Q: The target is bacterial thioredoxin, with this sequence: MGERATLVQFSTAFCQPCRATRRILDEVAGMVAGVTHVEVDAEARLDLVRRLGVMRTPTVLVLDAAGRVTRRASGQPRKADVIAALGDAVP

The starting design is a minibinder of 91 residues: NEEERERERTMSVKEFIEKFKEYLRREGIPEALVEHMEKILKRLIEDAGYEEEITFSAVKELIFLVIGLFNDDPDDAENMAKQLYESLRAQ

Predicted structure:
């Protein structure tokens, strides 16, 4: 988990847009100190998938330092939207 | 009420899995992916504690989840999930 925020990506091996999403999240995490990108294999963590209401891949969650979900996006996010969502998580 | 009673209706787990696979094949999903989605569906059914019978509420949830996780087109995934669920419900 990131010290200030975490970008969590749910993916599968069959997810075409997940590669582009990974690149966006890695890039954004590299721009802001204390932000980490974590990729979750949805097939390995179906318990989390169900608990968090993940209904497709990619799904991106933005967690604050306390681990609370402050924003989510279903489908490939735009880079600008990820940056804006970090503003909600890192006061 | 009628929605609550209908959601508590059940079908055979074996029949659910068989119909799920038949539907995917009919929609042209490659056999390797059908078998993979079947494995995930079986894990979800088992983890939820269903053995011989499964409620239609759970059937709906699992259809939408598994199809959504593996179909990159959200509109197509929703249409497929709706079509399958409605066909099972009408039996």
């Amino acid at each position: 988990m990131g010290e200030r925020a975490t970008l969590v990506q749910f993916s599968t091996a069959f997810c075409q847009p997940c590669r582009a999403t990974r690149r966006i999240l890695d890039e954004v995490a590299g721009m802001v100190a204390g932000v980490t990108h974590v990729e979750v294999d949805a097939e390995a963590r179906l318990d989390l998938v169900r608990r968090l209401g993940v209904m497709r891949t990619p799904t991106v969650l933005v967690l604050d330092a306390a681990g609370r979900v402050t924003r989510r996006a279903s489908g490939q996010p735009r880079k600008a939207d990820v940056i804006a969502a970090l503003g909600d998580a890192v006061p | 009420n009628e929605e609550e009673r209908e959601r508590e209706r059940t079908m055979s787990v074996k029949e659910f899995i068989e119909k799920f696979k038949e539907y995917l094949r009919r929609e042209g999903i490659p056999e390797a992916l059908v078998e993979h989605m079947e494995k995930i569906l079986k894990r979800l059914i088992e983890d939820a504690g269903y053995e011989e019978e499964i409620t239609f509420s759970a059937v709906k949830e699992l259809i939408f989840l598994v199809i959504g996780l593996f179909n990159d087109d959200p509109d197509d995934a929703e249409n497929m999930a709706k079509q399958l669920y409605e066909s099972l419900r009408a039996q």

A: Every structure and outcome here reflects how a prediction model sees the interface, and none is a laboratory measurement.

Q: What does the first step, D47R+L65P, do to the binder?

A: It ranks far worse than the start, which remains the template, meaning the best design so far. Binder L65, in helix 4, originally rests against target M55, while D47, in helix 3, has no steady partner. With both replacements, the binder cannot be placed reliably on the target. Proline disrupts helices, making L65P the likelier cause, but the pair doesn't separate the two.

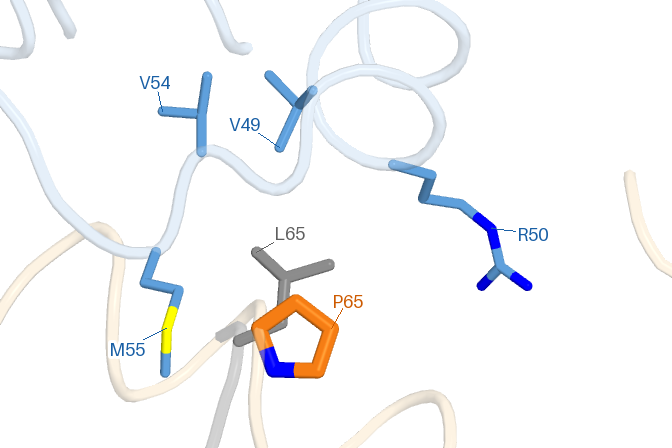
L65P near target V49, R50, V54 and M55, with the old side chain gray, the new one orange and target residues blue. Here and below, any dashes link polar atoms that lie close in one sampled model; some don't hold up in repeat predictions, and the text doesn't count them.

Q: How does L33N+I40V fare?

A: It comes out behind in the prediction and is dropped. Both helix 3 positions keep their partners: N33 touches target F14, and V40 touches target E43 and L46. Nearby, however, binder R43 loses its hydrogen bond to the backbone of target E43. The helix may sit a little differently, and either replacement could be responsible.

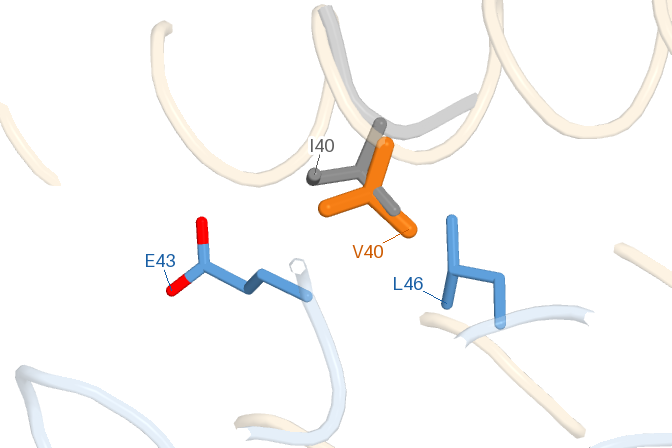
I40V beside target E43 and L46.

Q: What about L33K?

A: Predicted affinity is higher, and this becomes the template. The lysine lies against target F14, as the leucine did, so the contacts alone don't explain the gain. Possibly its carbon chain still covers the ring while its charged tip is comfortable in water.

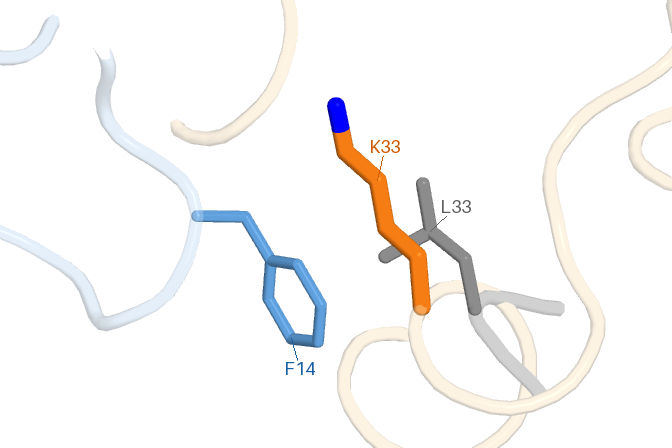
L33K next to target F14.

Q: What happens with R43M+F70Y?

A: The pair makes a poorer predicted binder, so the template stays. In helix 3, binder R43 gives up its hydrogen bond to the target E43 backbone, and the methionine leans on target L46 instead. In helix 4, Y70 keeps the phenylalanine's contacts with target T12, F14 and E43, and adds a hydrogen bond to E43. An extra hydrogen bond in one place doesn't guarantee a better interface overall.

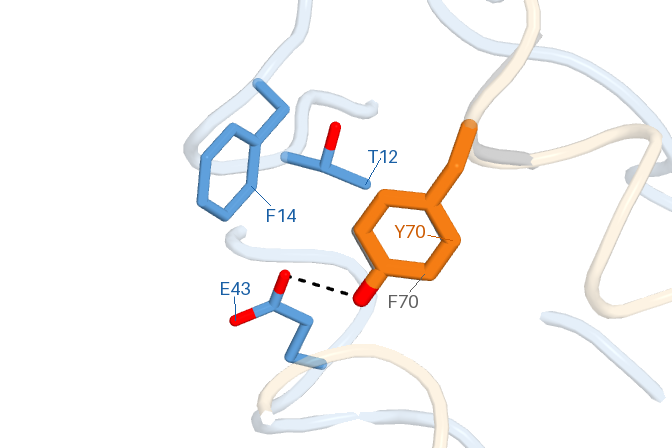
F70Y among target T12, F14 and E43.

Q: And H36Y?

A: The predicted effect is strongly negative. Binder H36, in helix 3, sits against target F14 and hydrogen-bonds to target E43, whereas the tyrosine variant has no dependable bound arrangement. Tyrosine also offers a ring and a polar group, but it is longer, and probably cannot meet both partners as the compact histidine does. H36 stays.

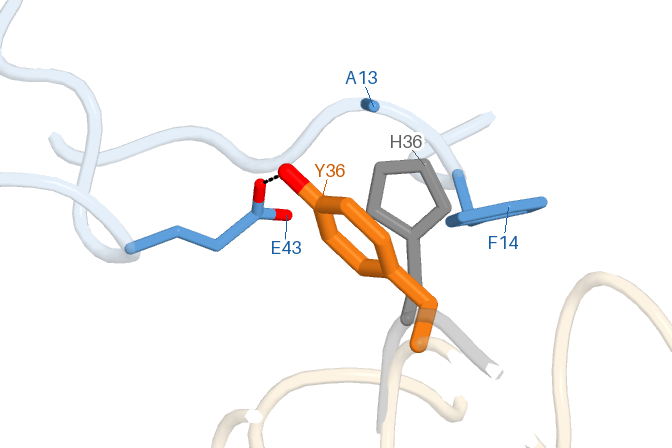
H36Y with target A13, F14 and E43.

Q: Where does L65K land?

A: Far behind the template in the prediction. There, binder L65 nestles against target R50 and M55; with lysine, the model finds no convincing way to dock the binder. Lysine suits helices, so the likely trouble is a positive charge pressed against a greasy methionine and a positive arginine. Leucine is retained.

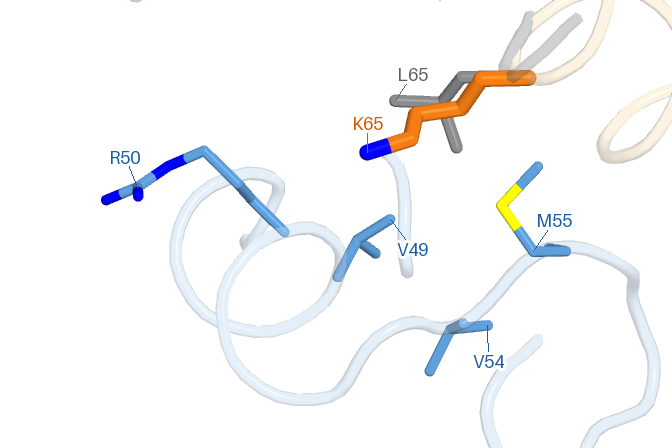
L65K facing target V49, R50, V54 and M55.

Q: How does K33R compare?

A: It ranks worse, and K33 is kept. Both side chains touch target F14 and both are positive, so neither contacts nor charge account for the difference. Since lysine outranks both leucine and arginine, its slender, flexible shape may matter along with its polar tip.

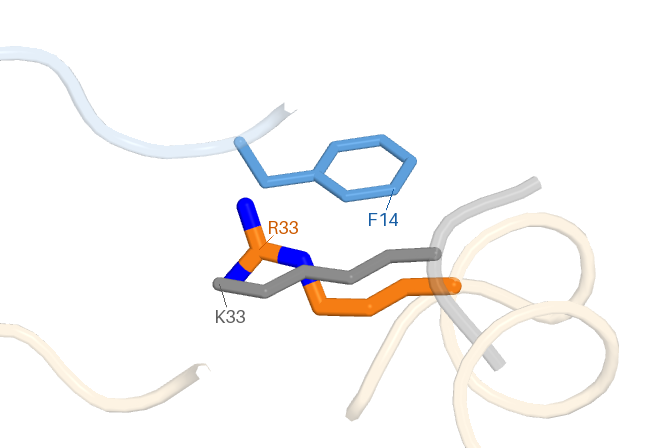
K33R alongside target F14.

Q: What does F70Y do by itself?

A: The ranking is essentially unchanged, and the template keeps F70. The tyrosine still touches target T12 and E43 and gains a hydrogen bond to E43, but here it loses contact with target F14. Gain and loss may cancel. This also suggests that R43M, alone or in combination, caused the setback of R43M+F70Y.

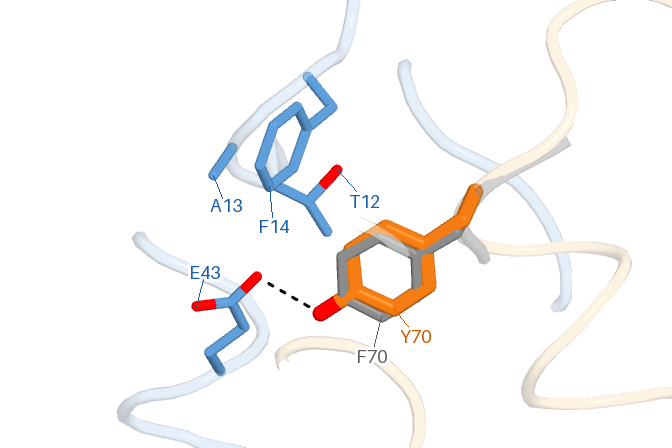
F70Y with target T12, A13, F14 and E43.

Q: What is the outcome of H36M+R43L?

A: Predicted affinity is much lower, and neither replacement is carried forward. In the template, binder H36 hydrogen-bonds to target E43 and touches F14, while binder R43 bonds to the E43 backbone. Neither new side chain can donate such a bond, and the variant's placement becomes uncertain. That fits the sensitivity seen with H36Y, although R43L may contribute too.

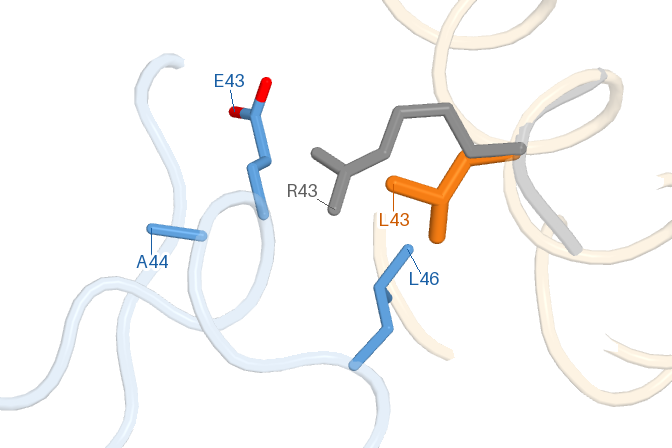
R43L, with the variant laid onto the template's pose, near target E43, A44 and L46.

Q: What about the step L69M?

A: It gives a far poorer predicted binder and is set aside. Binder L69, in helix 4, fits against target V49 and R56, and its backbone hydrogen-bonds to target T57. Methionine preserves the backbone bond but exchanges those packing partners for target L46. Both residues are hydrophobic, so leucine's branched shape is probably what suits this spot.

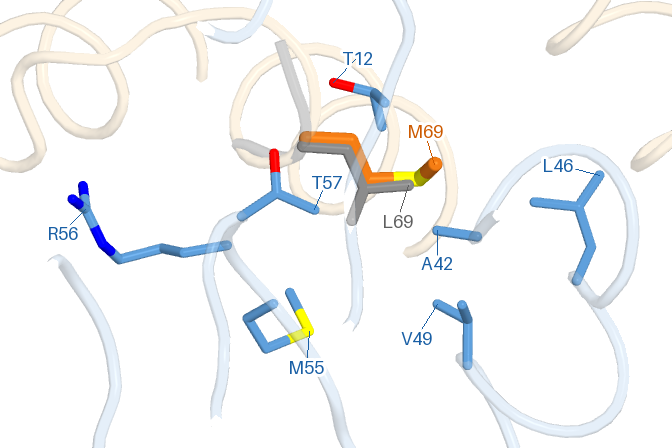
L69M amid target T12, A42, L46, V49, M55, R56 and T57.

Q: And the combination E61Y+L69M?

A: It ranks worse than the template, which stands. Binder E61, in helix 4, loses its salt bridge with target R50, and the tyrosine lies against target M55. Binder M69 touches target T12 and L46 in place of V49 and R56, with backbone hydrogen bonds to T12 and T57. Binder L65 also loses contact with R50. The drop is smaller than for L69M alone, so tyrosine may partly compensate in this setting.

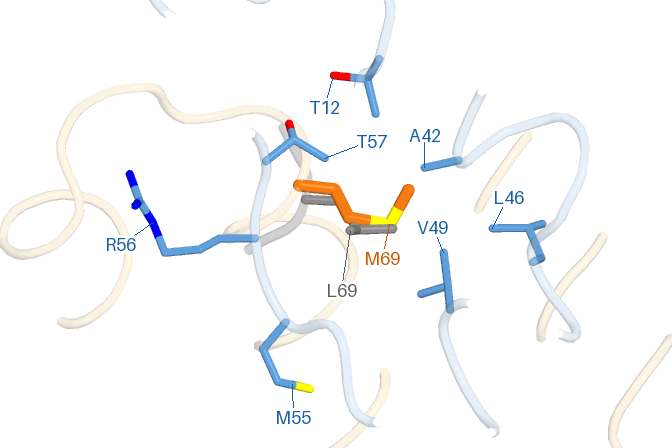
L69M, from E61Y+L69M, with target T12, A42, L46, V49, M55, R56 and T57.

Q: How does E61I turn out?

A: It comes out far behind in the prediction, so E61 remains. Isoleucine cannot form the glutamate's salt bridge with target R50, and no trustworthy picture of the complex emerges. The cause could be the missing charge, or a wholly nonpolar side chain, branched close to the backbone, sitting beside the arginine.

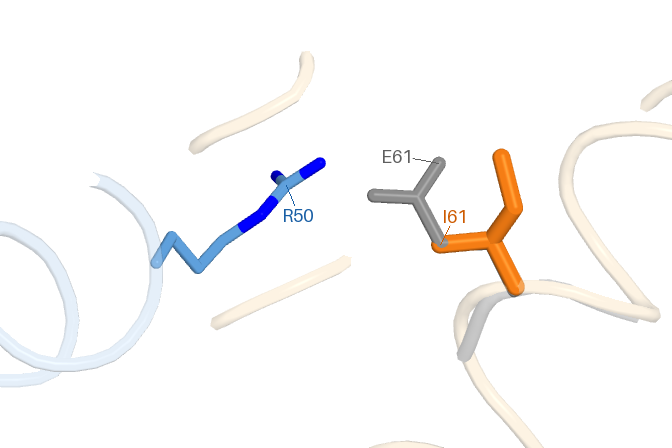
E61I, with the variant overlaid on the template's pose, beside target R50.

Q: What does I40A+D72P do?

A: Predicted affinity is much higher, and both replacements enter the template. Binder I40 touched target E43 and L46, while the alanine only grazes L46, and binder R43 loses its bond to the target E43 backbone. In the loop after helix 4, P72 keeps the aspartate's contact with target P17 and its backbone hydrogen bond to target R56.

These contacts don't explain so large a gain. Proline may stiffen the loop in a useful shape, or alanine may stabilize helix 3 and relieve crowding, but neither can be credited separately.

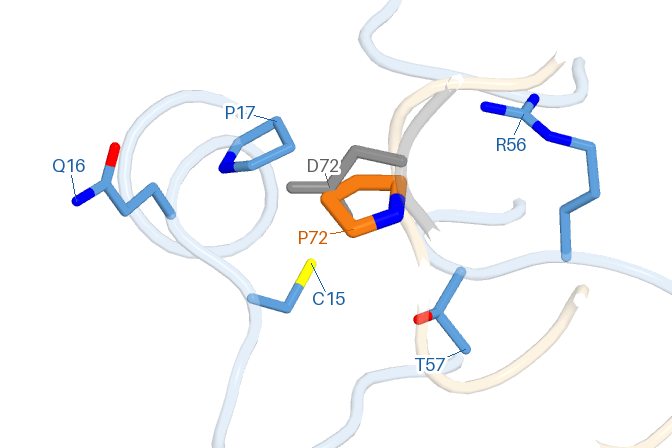
D72P near target C15, Q16, P17, R56 and T57.

Q: What comes of A48D?

A: The predicted effect is positive, making this the new template. Binder A48, in helix 3, had no consistent contact, whereas the aspartate forms a salt bridge with target R50. Elsewhere, binder L69 gains a backbone hydrogen bond to target T12. Pairing opposite charges plausibly helps seat the neighboring helix as well.

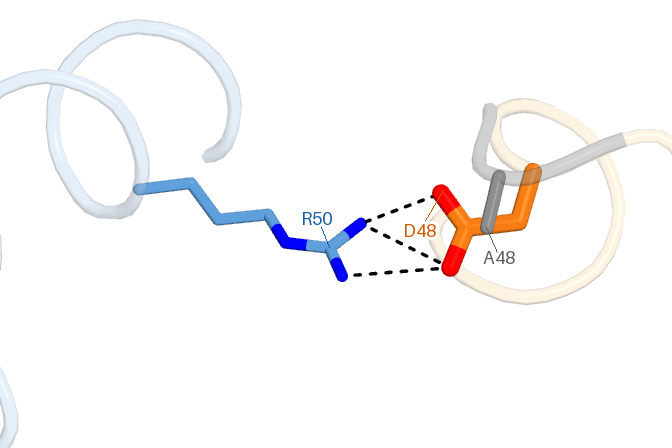
A48D opposite target R50.

Q: And D48L at that same position?

A: It is a poorer predicted binder, so D48 stays. The leucine still reaches target R50, but simple packing takes the place of the salt bridge, and binder L69 loses its backbone bond to target T12. With aspartate ahead of both alanine and leucine, charge seems more useful here than nonpolar bulk.

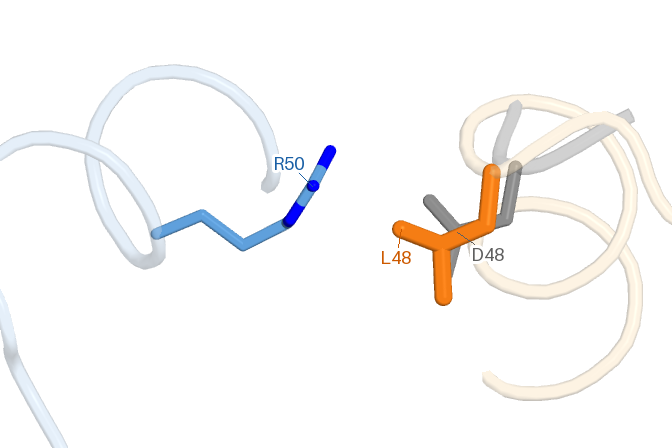
D48L next to target R50.

Q: How does E61D fare?

A: It comes out about level in the prediction, and the template keeps E61. The shorter aspartate loses the salt bridge with target R50 and finds no other steady partner. That bridge therefore looks dispensable, at least with binder D48 also engaging R50. The trouble with E61I may have come from isoleucine itself, or from losing the acid when D48 was absent.

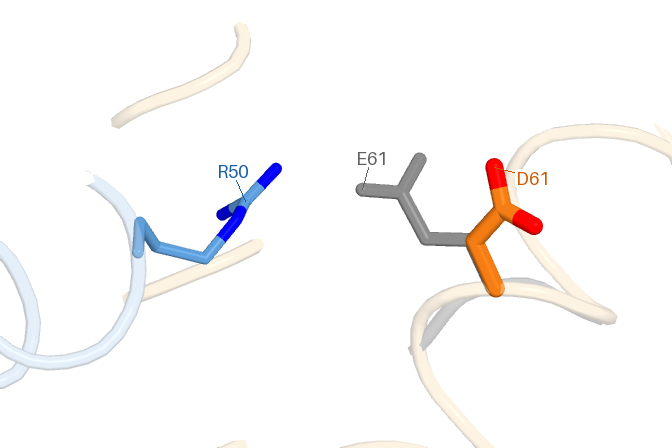
E61D near target R50.

Q: Which design is best overall?

A: The one carrying L33K+I40A+A48D+D72P. It ranks far better than the start, and its interface is predicted with confidence.

Its sequence is: NEEERERERTMSVKEFIEKFKEYLRREGIPEAKVEHMEKALKRLIEDDGYEEEITFSAVKELIFLVIGLFNPDPDDAENMAKQLYESLRAQ

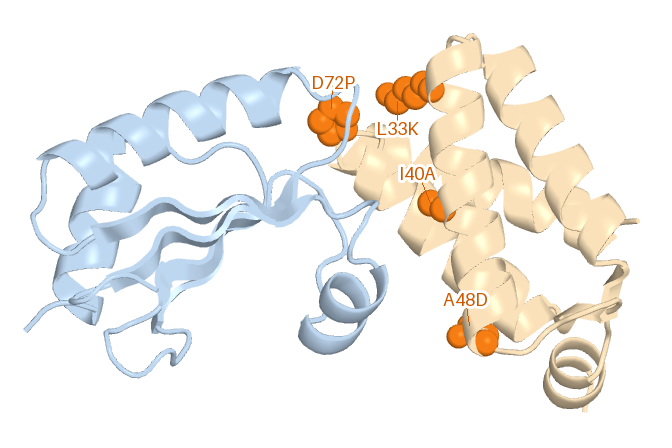
The whole final complex, with the target pale blue, the binder pale orange and side chains that differ from the start as orange spheres.

Q: What does this target want from a binder?

A: The predictions favor a hydrophobic center with well-placed polar partners around it. On binder helix 4, that means leucine at 65 against target R50 and M55, leucine at 69 against target V49 and R56, and phenylalanine or tyrosine at 70 against target T12 and E43. Backbone hydrogen bonds tie binder L69 to target T12 and T57, and binder N71 and P72 to target R56.

On binder helix 3, they favor lysine at 33 beside target F14, histidine at 36 between target F14 and E43, and aspartate at 48 facing target R50, with binder R43 and L44 covering target L46. Alanine at binder position 40 and proline at 72 are favored as a pair, and either acid serves at 61 once D48 is present.

In the binder, the predictions argue against lysine at 65, tyrosine at 36, methionine at 69, isoleucine at 61, arginine at 33 and leucine at 48, and probably against proline within helix 4. Even replacements of similar chemistry can lower predicted affinity, so shape deserves as much attention as charge.